# Stepwise Swaps in a Nanobody Against a SAM Domain-Containing Protein

The target is a SAM domain-containing protein from Entelegynae.

Target sequence, numbered from 1 along the chain: MTNKNCVSPANSNKDSDNSTNTNARPKLVFFWTNAEVLKWLRRHCEEYHTLYASLFLENDITGRSLLKMNDSTLERMGIKEKGHREVICTEILKLKLKSDILELKDLQKKKGEAL

Starting nanobody, also numbered straight through from 1: QVQLQESGGGLVQAGGSLRLSCAASGRLTRNYSLAWFRQTPGKEREFVAAINLFHPIVLYADSVKGRLTISRGNAKNTVSLQMNVLKPDDTAVYYCAAISRSTMSRLSYWGQGTQVTVSS

Structure prediction before any mutation:
Amino acid sequence: MTNKNCVSPANSNKDSDNSTNTNARPKLVFFWTNAEVLKWLRRHCEEYHTLYASLFLENDITGRSLLKMNDSTLERMGIKEKGHREVICTEILKLKLKSDILELKDLQKKKGEAL
Amino acid sequence: QVQLQESGGGLVQAGGSLRLSCAASGRLTRNYSLAWFRQTPGKEREFVAAINLFHPIVLYADSVKGRLTISRGNAKNTVSLQMNVLKPDDTAVYYCAAISRSTMSRLSYWGQGTQVTVSS
């Protein structure tokens, strides 16, 4: 069973089968593997997954790396089309904001659990 | 260090509108996000909307899309939540929250909350 928490590097949940009454939490982006990054890329940028999955694989882009990327790092990795980099950057910014929301939830829960 | 103050809550009839505001004072680190959460008694705080103040990216909970709008406020270091077509289910305490990251840690801040009550 995987220990995952949803908001921070310290947050992990254990998985349970979806037939149980457990509260599964989304895996924090920071802990995503390259495979999970590629799944995200396919879901949100399918055209660019087709074009660039090999670059993400070759550079072993994990969730930690993904959250630090910007236009310049995408260009250095080999994405030469500016319009493609703009779309990918926008999706990364949305992902960063989602990560911040998850961290707020986790940090608030830790304060509430003290009682 | 950082203090958040919500305002604009109150009593409103269903179908009406309110505008909440959150003012941040004190010293936030660079590259922070602000969010609205809401809570009814006996439940966990529910995410409503979020904005990044350095990049114009916003996110909404599915339950509020199309009715609530988060934006930068008119005053420095403020964020607004425009709430339209209010329903009794929107009744809650609304909290402003901020998260910022330093090189070594993450810091979160929460306001005291403002009550929104929507009558039928």

The structures below, and every verdict on whether a swap helped, hurt or made no difference to binding, were computed, not measured.

1. The first design carried two CDR3 swaps, arginine 101 to valine and serine 102 to threonine. Arg101 had formed salt bridges with the target's Asp100 and Glu103, while Ser102 had no steady contact. Once both swaps were made, the binder was predicted to grip the target more tightly than the starting nanobody did, and it became the reference. Val101 now lay against the target's Phe30, Thr102 only grazed that residue, and the backbone of the binder's Asn31 gained a hydrogen bond to Lys96. A likely reason is that nonpolar valine suits an aromatic neighbor, though the two swaps were not separated.

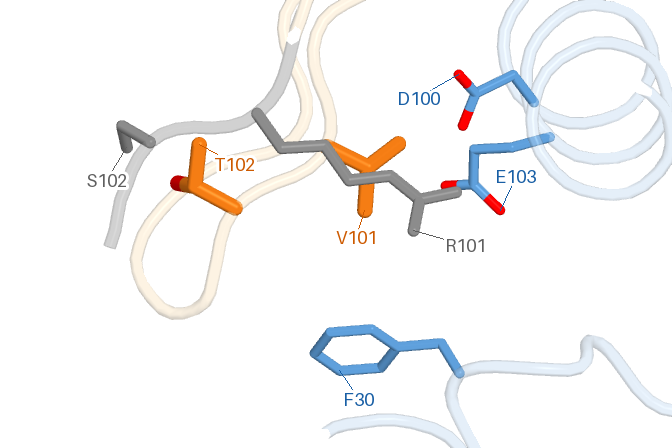
Arginine 101 to valine and serine 102 to threonine, with the old binder laid onto the new pose; old side chains are gray, new ones orange, and the target's Phe30, Asp100 and Glu103 blue. Each close-up shows one of several predicted models, with close polar atoms joined by dashes; the discussion ignores those that don't recur across predictions.

2. The next design combined alanine 35 to phenylalanine in CDR1 with isoleucine 99 to tryptophan and valine 101 to aspartate in CDR3. In the reference, Ala35 made slight contact with the target's Ile101 and Leu104, Ile99 sat against Asp100, Glu103 and Leu104, and Val101 met Phe30. For this triple variant, the predicted affinity showed a loss, so the reference stood. Phe35 and Trp99 both made broad contacts, but Asp101 made none that lasted, and the hydrogen bonds from Asn31 to Lys96 and from Ser33 to Asp100 disappeared. The bulkier aromatic side chains may have disturbed those neighbors.

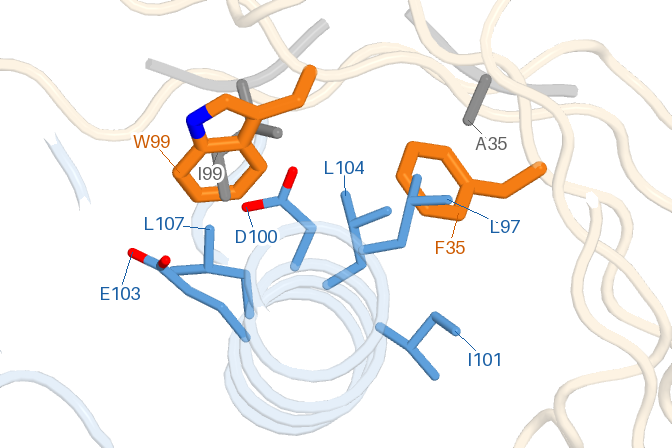
Isoleucine 99 to tryptophan and alanine 35 to phenylalanine, near the target's Leu97, Asp100, Ile101, Glu103, Leu104 and Leu107.

3. Three loops were altered together: serine 33 to proline in CDR1, isoleucine 57 to aspartate in CDR2, and serine 108 to threonine in CDR3. Ser33 had hydrogen-bonded with the target's Asp100, Ile57 had rested on Leu93 and Lys94, and Ser108 had lightly touched Leu104 and Leu107. The modelled interaction between the target and this variant suffered badly, and the reference was kept. No reliable bound arrangement was predicted, so there are no new contacts to read. One plausible factor is the charged aspartate replacing a nonpolar side chain beside Leu93.

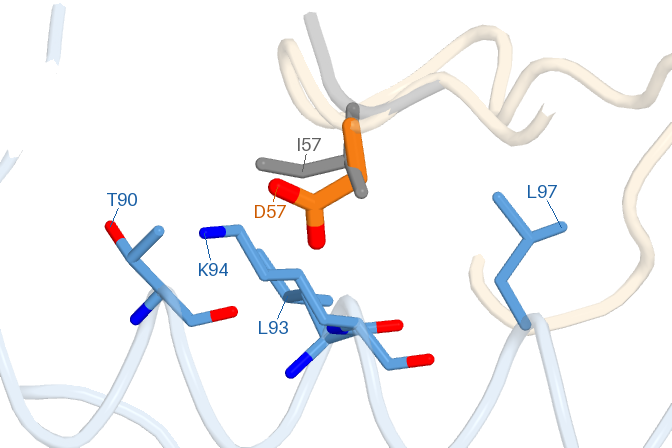
Isoleucine 57 to aspartate, with the variant laid onto the earlier design's pose, near the target's Thr90, Leu93, Lys94 and Leu97.

4. This design joined asparagine 52 to leucine in CDR2 with serine 100 to arginine and threonine 103 to aspartate in CDR3. Asn52 had brushed the target's Leu97, Ser100 had no steady contact, and Thr103 had lain against Arg64. Once the three swaps were made, the binder was predicted to hold the target more tightly than the reference, and it took over that role. Leu52 now met Leu93 and Leu97. Asp103 touched Phe30 and Arg64 and formed salt bridges with Arg64 and Lys68, while Arg100 still had no steady partner. Nonpolar leucine facing two leucines probably contributed, but the swaps were not tested apart.

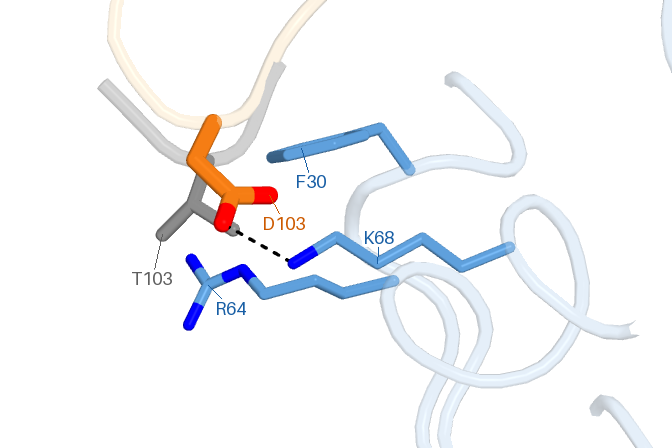
Threonine 103 to aspartate, near the target's Phe30, Arg64 and Lys68.

5. Here serine 33 became lysine in CDR1, leucine 59 became methionine in CDR2, and aspartate 103 became tyrosine in CDR3. Ser33 had its hydrogen bond with the target's Asp100, Leu59 lay on Leu97 and Lys98, and Asp103 held its salt bridges to Arg64 and Lys68. For this variant, the predicted affinity again showed a loss, leaving the reference in place. The binder shifted on the target. Lys33 formed a salt bridge with Asp100 but also came close to Lys96, Met59 added Ile101 to its contacts, and Tyr103 kept only Phe30. Repulsion between Lys33 and the target's Lys96 may have offset the new salt bridge.

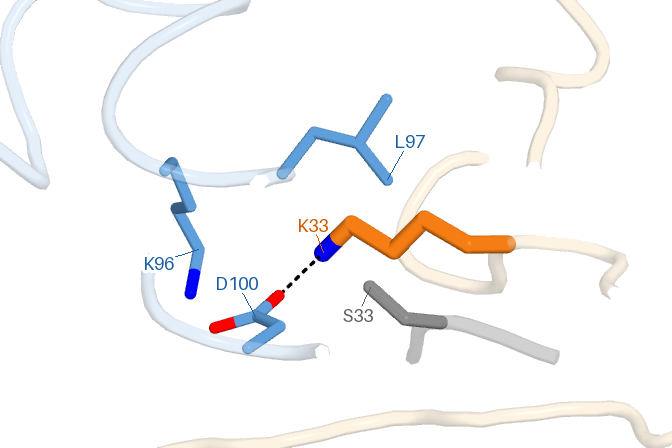
Serine 33 to lysine, near the target's Lys96, Leu97 and Asp100.

6. Leucine 59 to threonine in CDR2 was paired with isoleucine 99 to phenylalanine in CDR3. Leu59 had covered the target's Leu97 and Lys98, and Ile99 had contacted Asp100, Glu103 and Leu104. The modelled interaction between the target and this variant suffered, and the reference did not change. Thr59 kept only Leu97. Phe99 held all the isoleucine's contacts and added Leu107, yet the binder's Ala97 lost its contact with Leu104. The smaller, more polar threonine probably gave up useful nonpolar surface, although the phenylalanine could also have contributed.

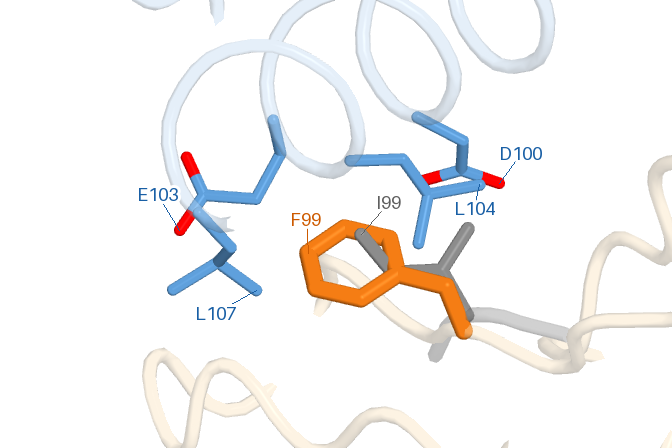
Isoleucine 99 to phenylalanine, near the target's Asp100, Glu103, Leu104 and Leu107.

7. The swaps were asparagine 31 to proline in CDR1, isoleucine 57 to leucine in CDR2, and alanine 97 to serine in CDR3. The backbone of Asn31 had hydrogen-bonded to the target's Lys96, Ile57 had sat on Leu93 and Lys94, and Ala97 had touched Leu104. Once these changes were made, the binder was predicted to grip the target more loosely than the reference, which was retained. Leu57 kept both contacts, whereas Pro31 and Ser97 had no steady ones. The missing backbone hydrogen bond is a likely part of the cause.

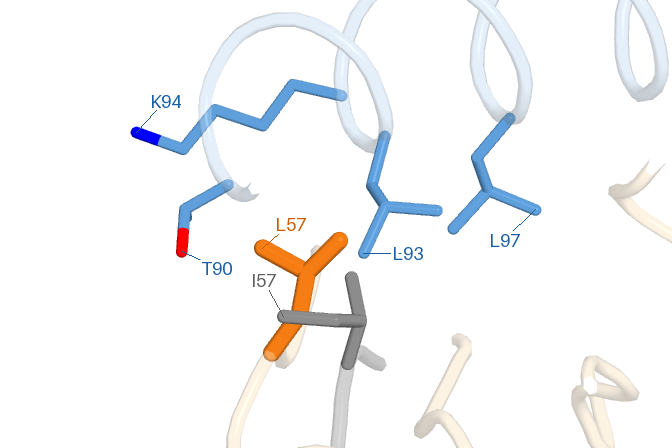
Isoleucine 57 to leucine, near the target's Thr90, Leu93, Lys94 and Leu97.

8. All three swaps fell in CDR2: leucine 52 to proline, isoleucine 57 to serine, and valine 58 to tyrosine. Leu52 had rested on the target's Leu93 and Leu97, Ile57 on Leu93 and Lys94, and Val58 had just reached Leu97. For this variant, the predicted affinity showed a large loss, and the reference remained. The model offered no trustworthy placement on the target, so individual effects cannot be traced. Replacing nonpolar Ile57 with polar serine beside Leu93 is one probable contributor.

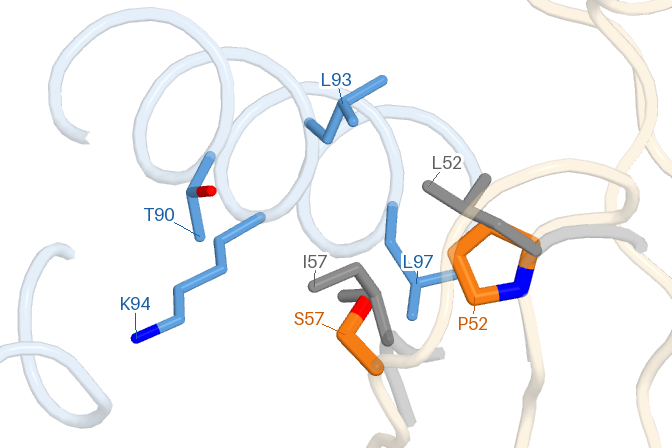
Isoleucine 57 to serine and leucine 52 to proline, with the variant laid onto the earlier design's pose, near the target's Thr90, Leu93, Lys94 and Leu97.

9. This design changed CDR3 alone: aspartate 103 to proline, arginine 106 to serine, and leucine 107 to serine. Asp103 had paired with the target's Arg64 and Lys68, Arg106 had touched Leu28 and formed a salt bridge with Glu103, and Leu107 had no steady contact. The modelled interaction between the target and this variant benefited, and it became the new reference. Pro103 still met Phe30 and Arg64, Ser106 exchanged the salt bridge for a hydrogen bond with Glu103, and Ser107 remained without a steady partner. The contacts alone do not explain a gain that came with the loss of several salt bridges.

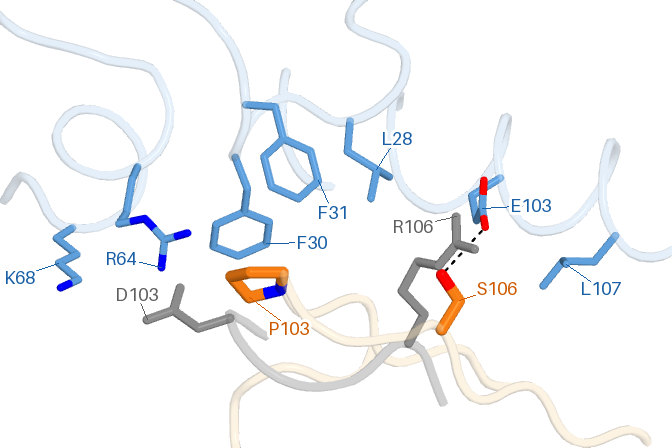
Aspartate 103 to proline and arginine 106 to serine, near the target's Leu28, Phe30, Phe31, Arg64, Lys68, Glu103 and Leu107.

10. Valine 58 to threonine in CDR2 was combined with isoleucine 99 to valine and serine 108 to glycine in CDR3. Val58 had barely met the target's Leu97, Ile99 had contacted Asp100, Glu103 and Leu104, and Ser108 had grazed Leu104 and Leu107. Once the trio was in place, the binder was predicted to grip the target about as tightly as the reference, which was not replaced. Thr58 and Gly108 kept the same faint contacts, and Val99 gave up only Glu103. Valine probably served because it is also nonpolar and only slightly smaller.

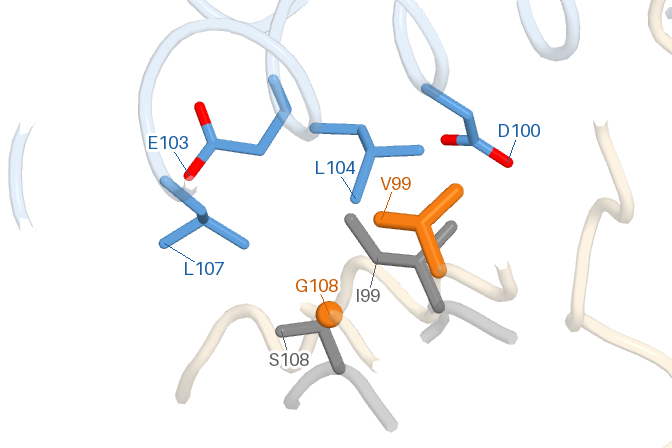
Isoleucine 99 to valine and serine 108 to glycine, near the target's Asp100, Glu103, Leu104 and Leu107.

11. Histidine 55 to asparagine in CDR2 joined isoleucine 99 to tyrosine and serine 108 to phenylalanine in CDR3. His55 had lain against the target's Leu93, Ile99 had its three contacts at Asp100, Glu103 and Leu104, and Ser108 had only skimmed Leu104 and Leu107. For this variant, the predicted affinity showed a large loss, and the reference held. Asn55 still met Leu93, Tyr99 exchanged Glu103 for Ile101, and Phe108 sat firmly on both leucines. However, the hydrogen bonds made by Asn31 and Ser33 were lost. Two added aromatic rings may have been too bulky for CDR3 here.

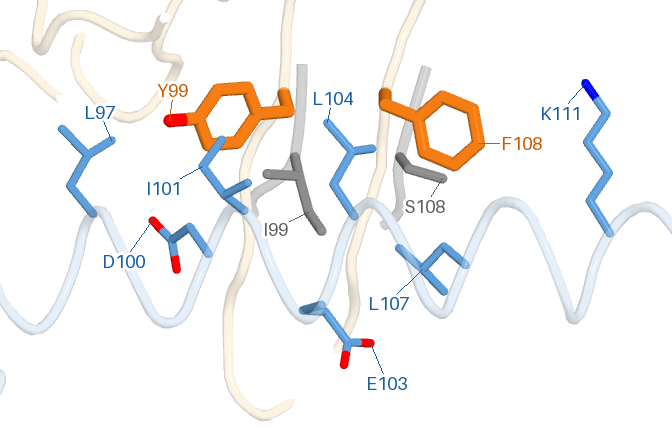
Isoleucine 99 to tyrosine and serine 108 to phenylalanine, near the target's Leu97, Asp100, Ile101, Glu103, Leu104, Leu107 and Lys111.

12. Two CDR2 swaps followed, leucine 53 to methionine and isoleucine 57 to valine. Leu53 had no steady contact with the target, while Ile57 had rested on Leu93 and Lys94. The modelled interaction between the target and this variant was essentially unaffected, and the reference was kept. Met53 likewise found no steady partner, and Val57 preserved both of the isoleucine's contacts. The likely reason is that valine keeps the nonpolar character of position 57.

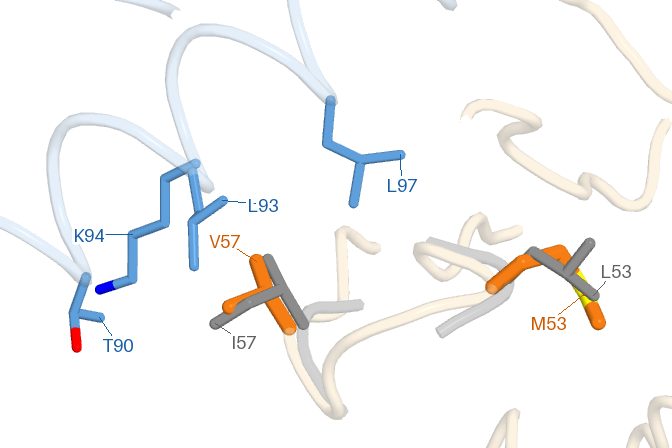
Isoleucine 57 to valine and leucine 53 to methionine, near the target's Thr90, Leu93, Lys94 and Leu97.

13. Serine 33 to arginine in CDR1, leucine 52 to phenylalanine in CDR2, and isoleucine 99 to valine in CDR3 were made together. Ser33 had hydrogen-bonded with the target's Asp100, Leu52 had met Leu93 and Leu97, and Ile99 had touched Asp100, Glu103 and Leu104. Once they were made, the binder was predicted to grip the target far more loosely than the reference, which stayed. Arg33 formed a salt bridge with Asp100 but crowded Lys96, Phe52 added contact with Lys96, and Val99 lost Glu103. Asn31 also lost its hydrogen bond to Lys96. Like charges at Arg33 and Lys96 probably contributed.

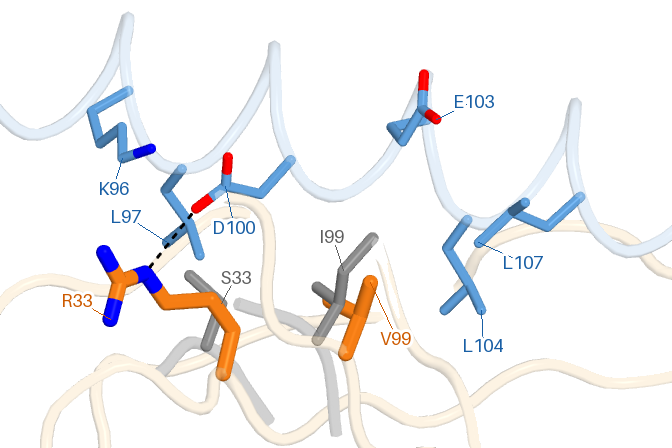
Serine 33 to arginine and isoleucine 99 to valine, near the target's Lys96, Leu97, Asp100, Glu103, Leu104 and Leu107.

14. The swaps were asparagine 31 to aspartate in CDR1, isoleucine 57 to valine in CDR2, and serine 106 to arginine in CDR3. Asn31's backbone had bonded to the target's Lys96, Ile57 had covered Leu93 and Lys94, and Ser106 had hydrogen-bonded with Glu103. For this variant, the predicted affinity was at parity, and the reference did not move. Asp31 kept the backbone hydrogen bond, and Val57 kept its contacts. Arg106 formed salt bridges with the target's Glu103 and Asp106 but came near its Arg25. That mixture of attraction and repulsion may explain the lack of net gain.

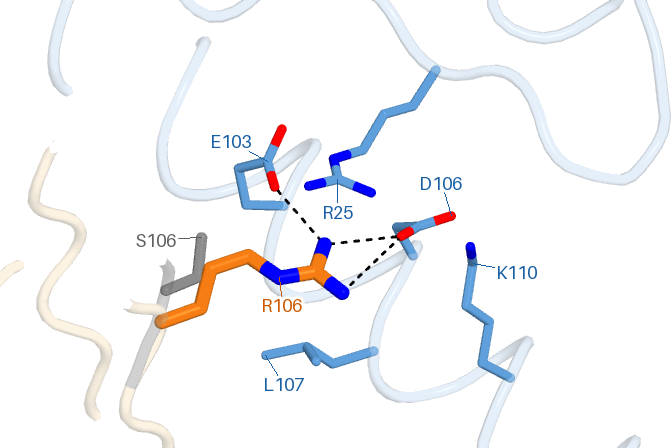
Serine 106 to arginine, near the target's Arg25, Glu103, Asp106, Leu107 and Lys110.

15. Serine 33 to glutamate in CDR1 came with isoleucine 99 to tryptophan and proline 103 to isoleucine in CDR3. Ser33 had hydrogen-bonded with the target's Asp100, Ile99 had met Asp100, Glu103 and Leu104, and Pro103 had lain on Phe30 and Arg64. The modelled interaction between the target and this variant suffered severely, and the reference survived. The binder shifted, Ile103 moved to faint contact with Asp100 and Glu103, and Asn31 lost its hydrogen bond. Glu33 now sat close to Asp100, where repulsion between two negative charges is a likely cost.

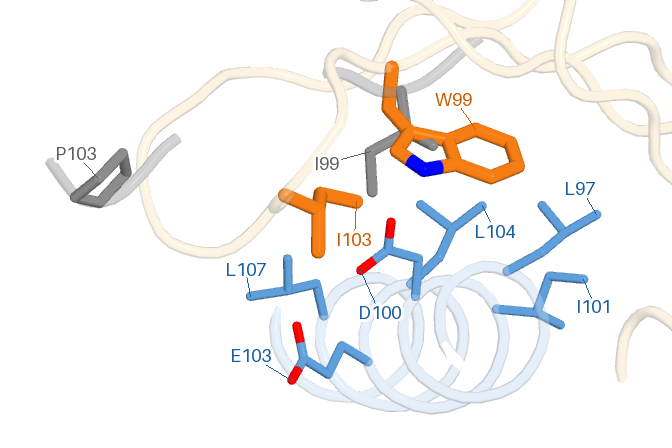
Isoleucine 99 to tryptophan and proline 103 to isoleucine, with the old binder laid onto the new pose, near the target's Leu97, Asp100, Ile101, Glu103, Leu104 and Leu107.

16. Valine 58 to threonine in CDR2 was paired with proline 103 to aspartate in CDR3. Val58 had slight contact with the target's Leu97, and Pro103 had rested on Phe30 and Arg64. Once both were made, the binder was predicted to grip the target about as tightly as the reference, which was left unchanged. Thr58 kept its slight contact. Asp103 kept both of the proline's contacts and added a salt bridge with Arg64, which apparently brought little net benefit.

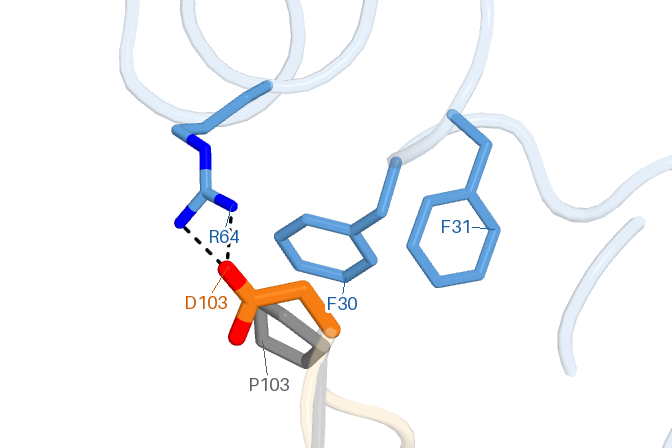
Proline 103 to aspartate, near the target's Phe30, Phe31 and Arg64.

The best design overall was therefore the ninth, predicted to be far better than the starting nanobody.

Sequence of the best design: QVQLQESGGGLVQAGGSLRLSCAASGRLTRNYSLAWFRQTPGKEREFVAAILLFHPIVLYADSVKGRLTISRGNAKNTVSLQMNVLKPDDTAVYYCAAIRVTPMSSSSYWGQGTQVTVSS

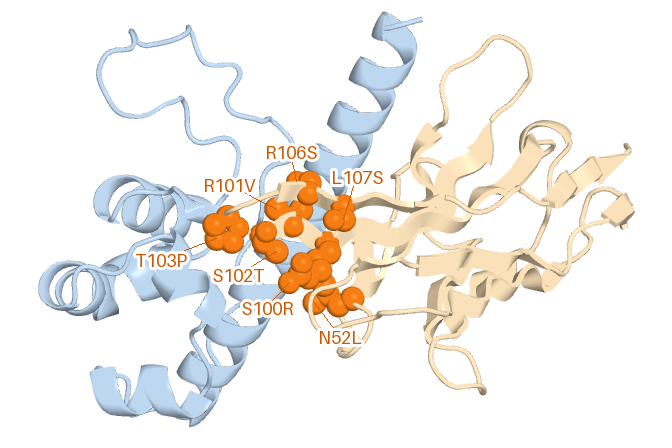
The whole complex of the best design, with the target pale blue, the binder pale orange, and the side chains that differ from the start shown as orange spheres.

The predictions favor a binder that lays nonpolar side chains along the target's helices and adds a few well-placed polar contacts. In CDR2, positions 52 and 57 face Leu93 and its neighbors. Leucine is favored at 52, and isoleucine or valine at 57, while aspartate and serine at 57 appeared only in designs with large predicted losses. Leucine at 59 also looks worth keeping.

In CDR3, position 99 favors isoleucine or valine against Asp100 and Leu104. Every design with an aromatic residue there was predicted to be worse, though always alongside other swaps. Valine at 101 suits Phe30. Position 103 accepts proline or aspartate, and 106 accepts serine or arginine facing Glu103, so extra salt bridges at these two sites are not clearly rewarded.

In CDR1, small, neutral serine is favored at 33, between Lys96 and Asp100. Lysine, arginine, glutamate and proline there all accompanied predicted losses. Position 31 should preserve its backbone hydrogen bond to Lys96, as asparagine and aspartate did and proline did not. The framework contacts of Phe37, Arg45, Phe47 and Trp110 were never varied, so their importance remains untested.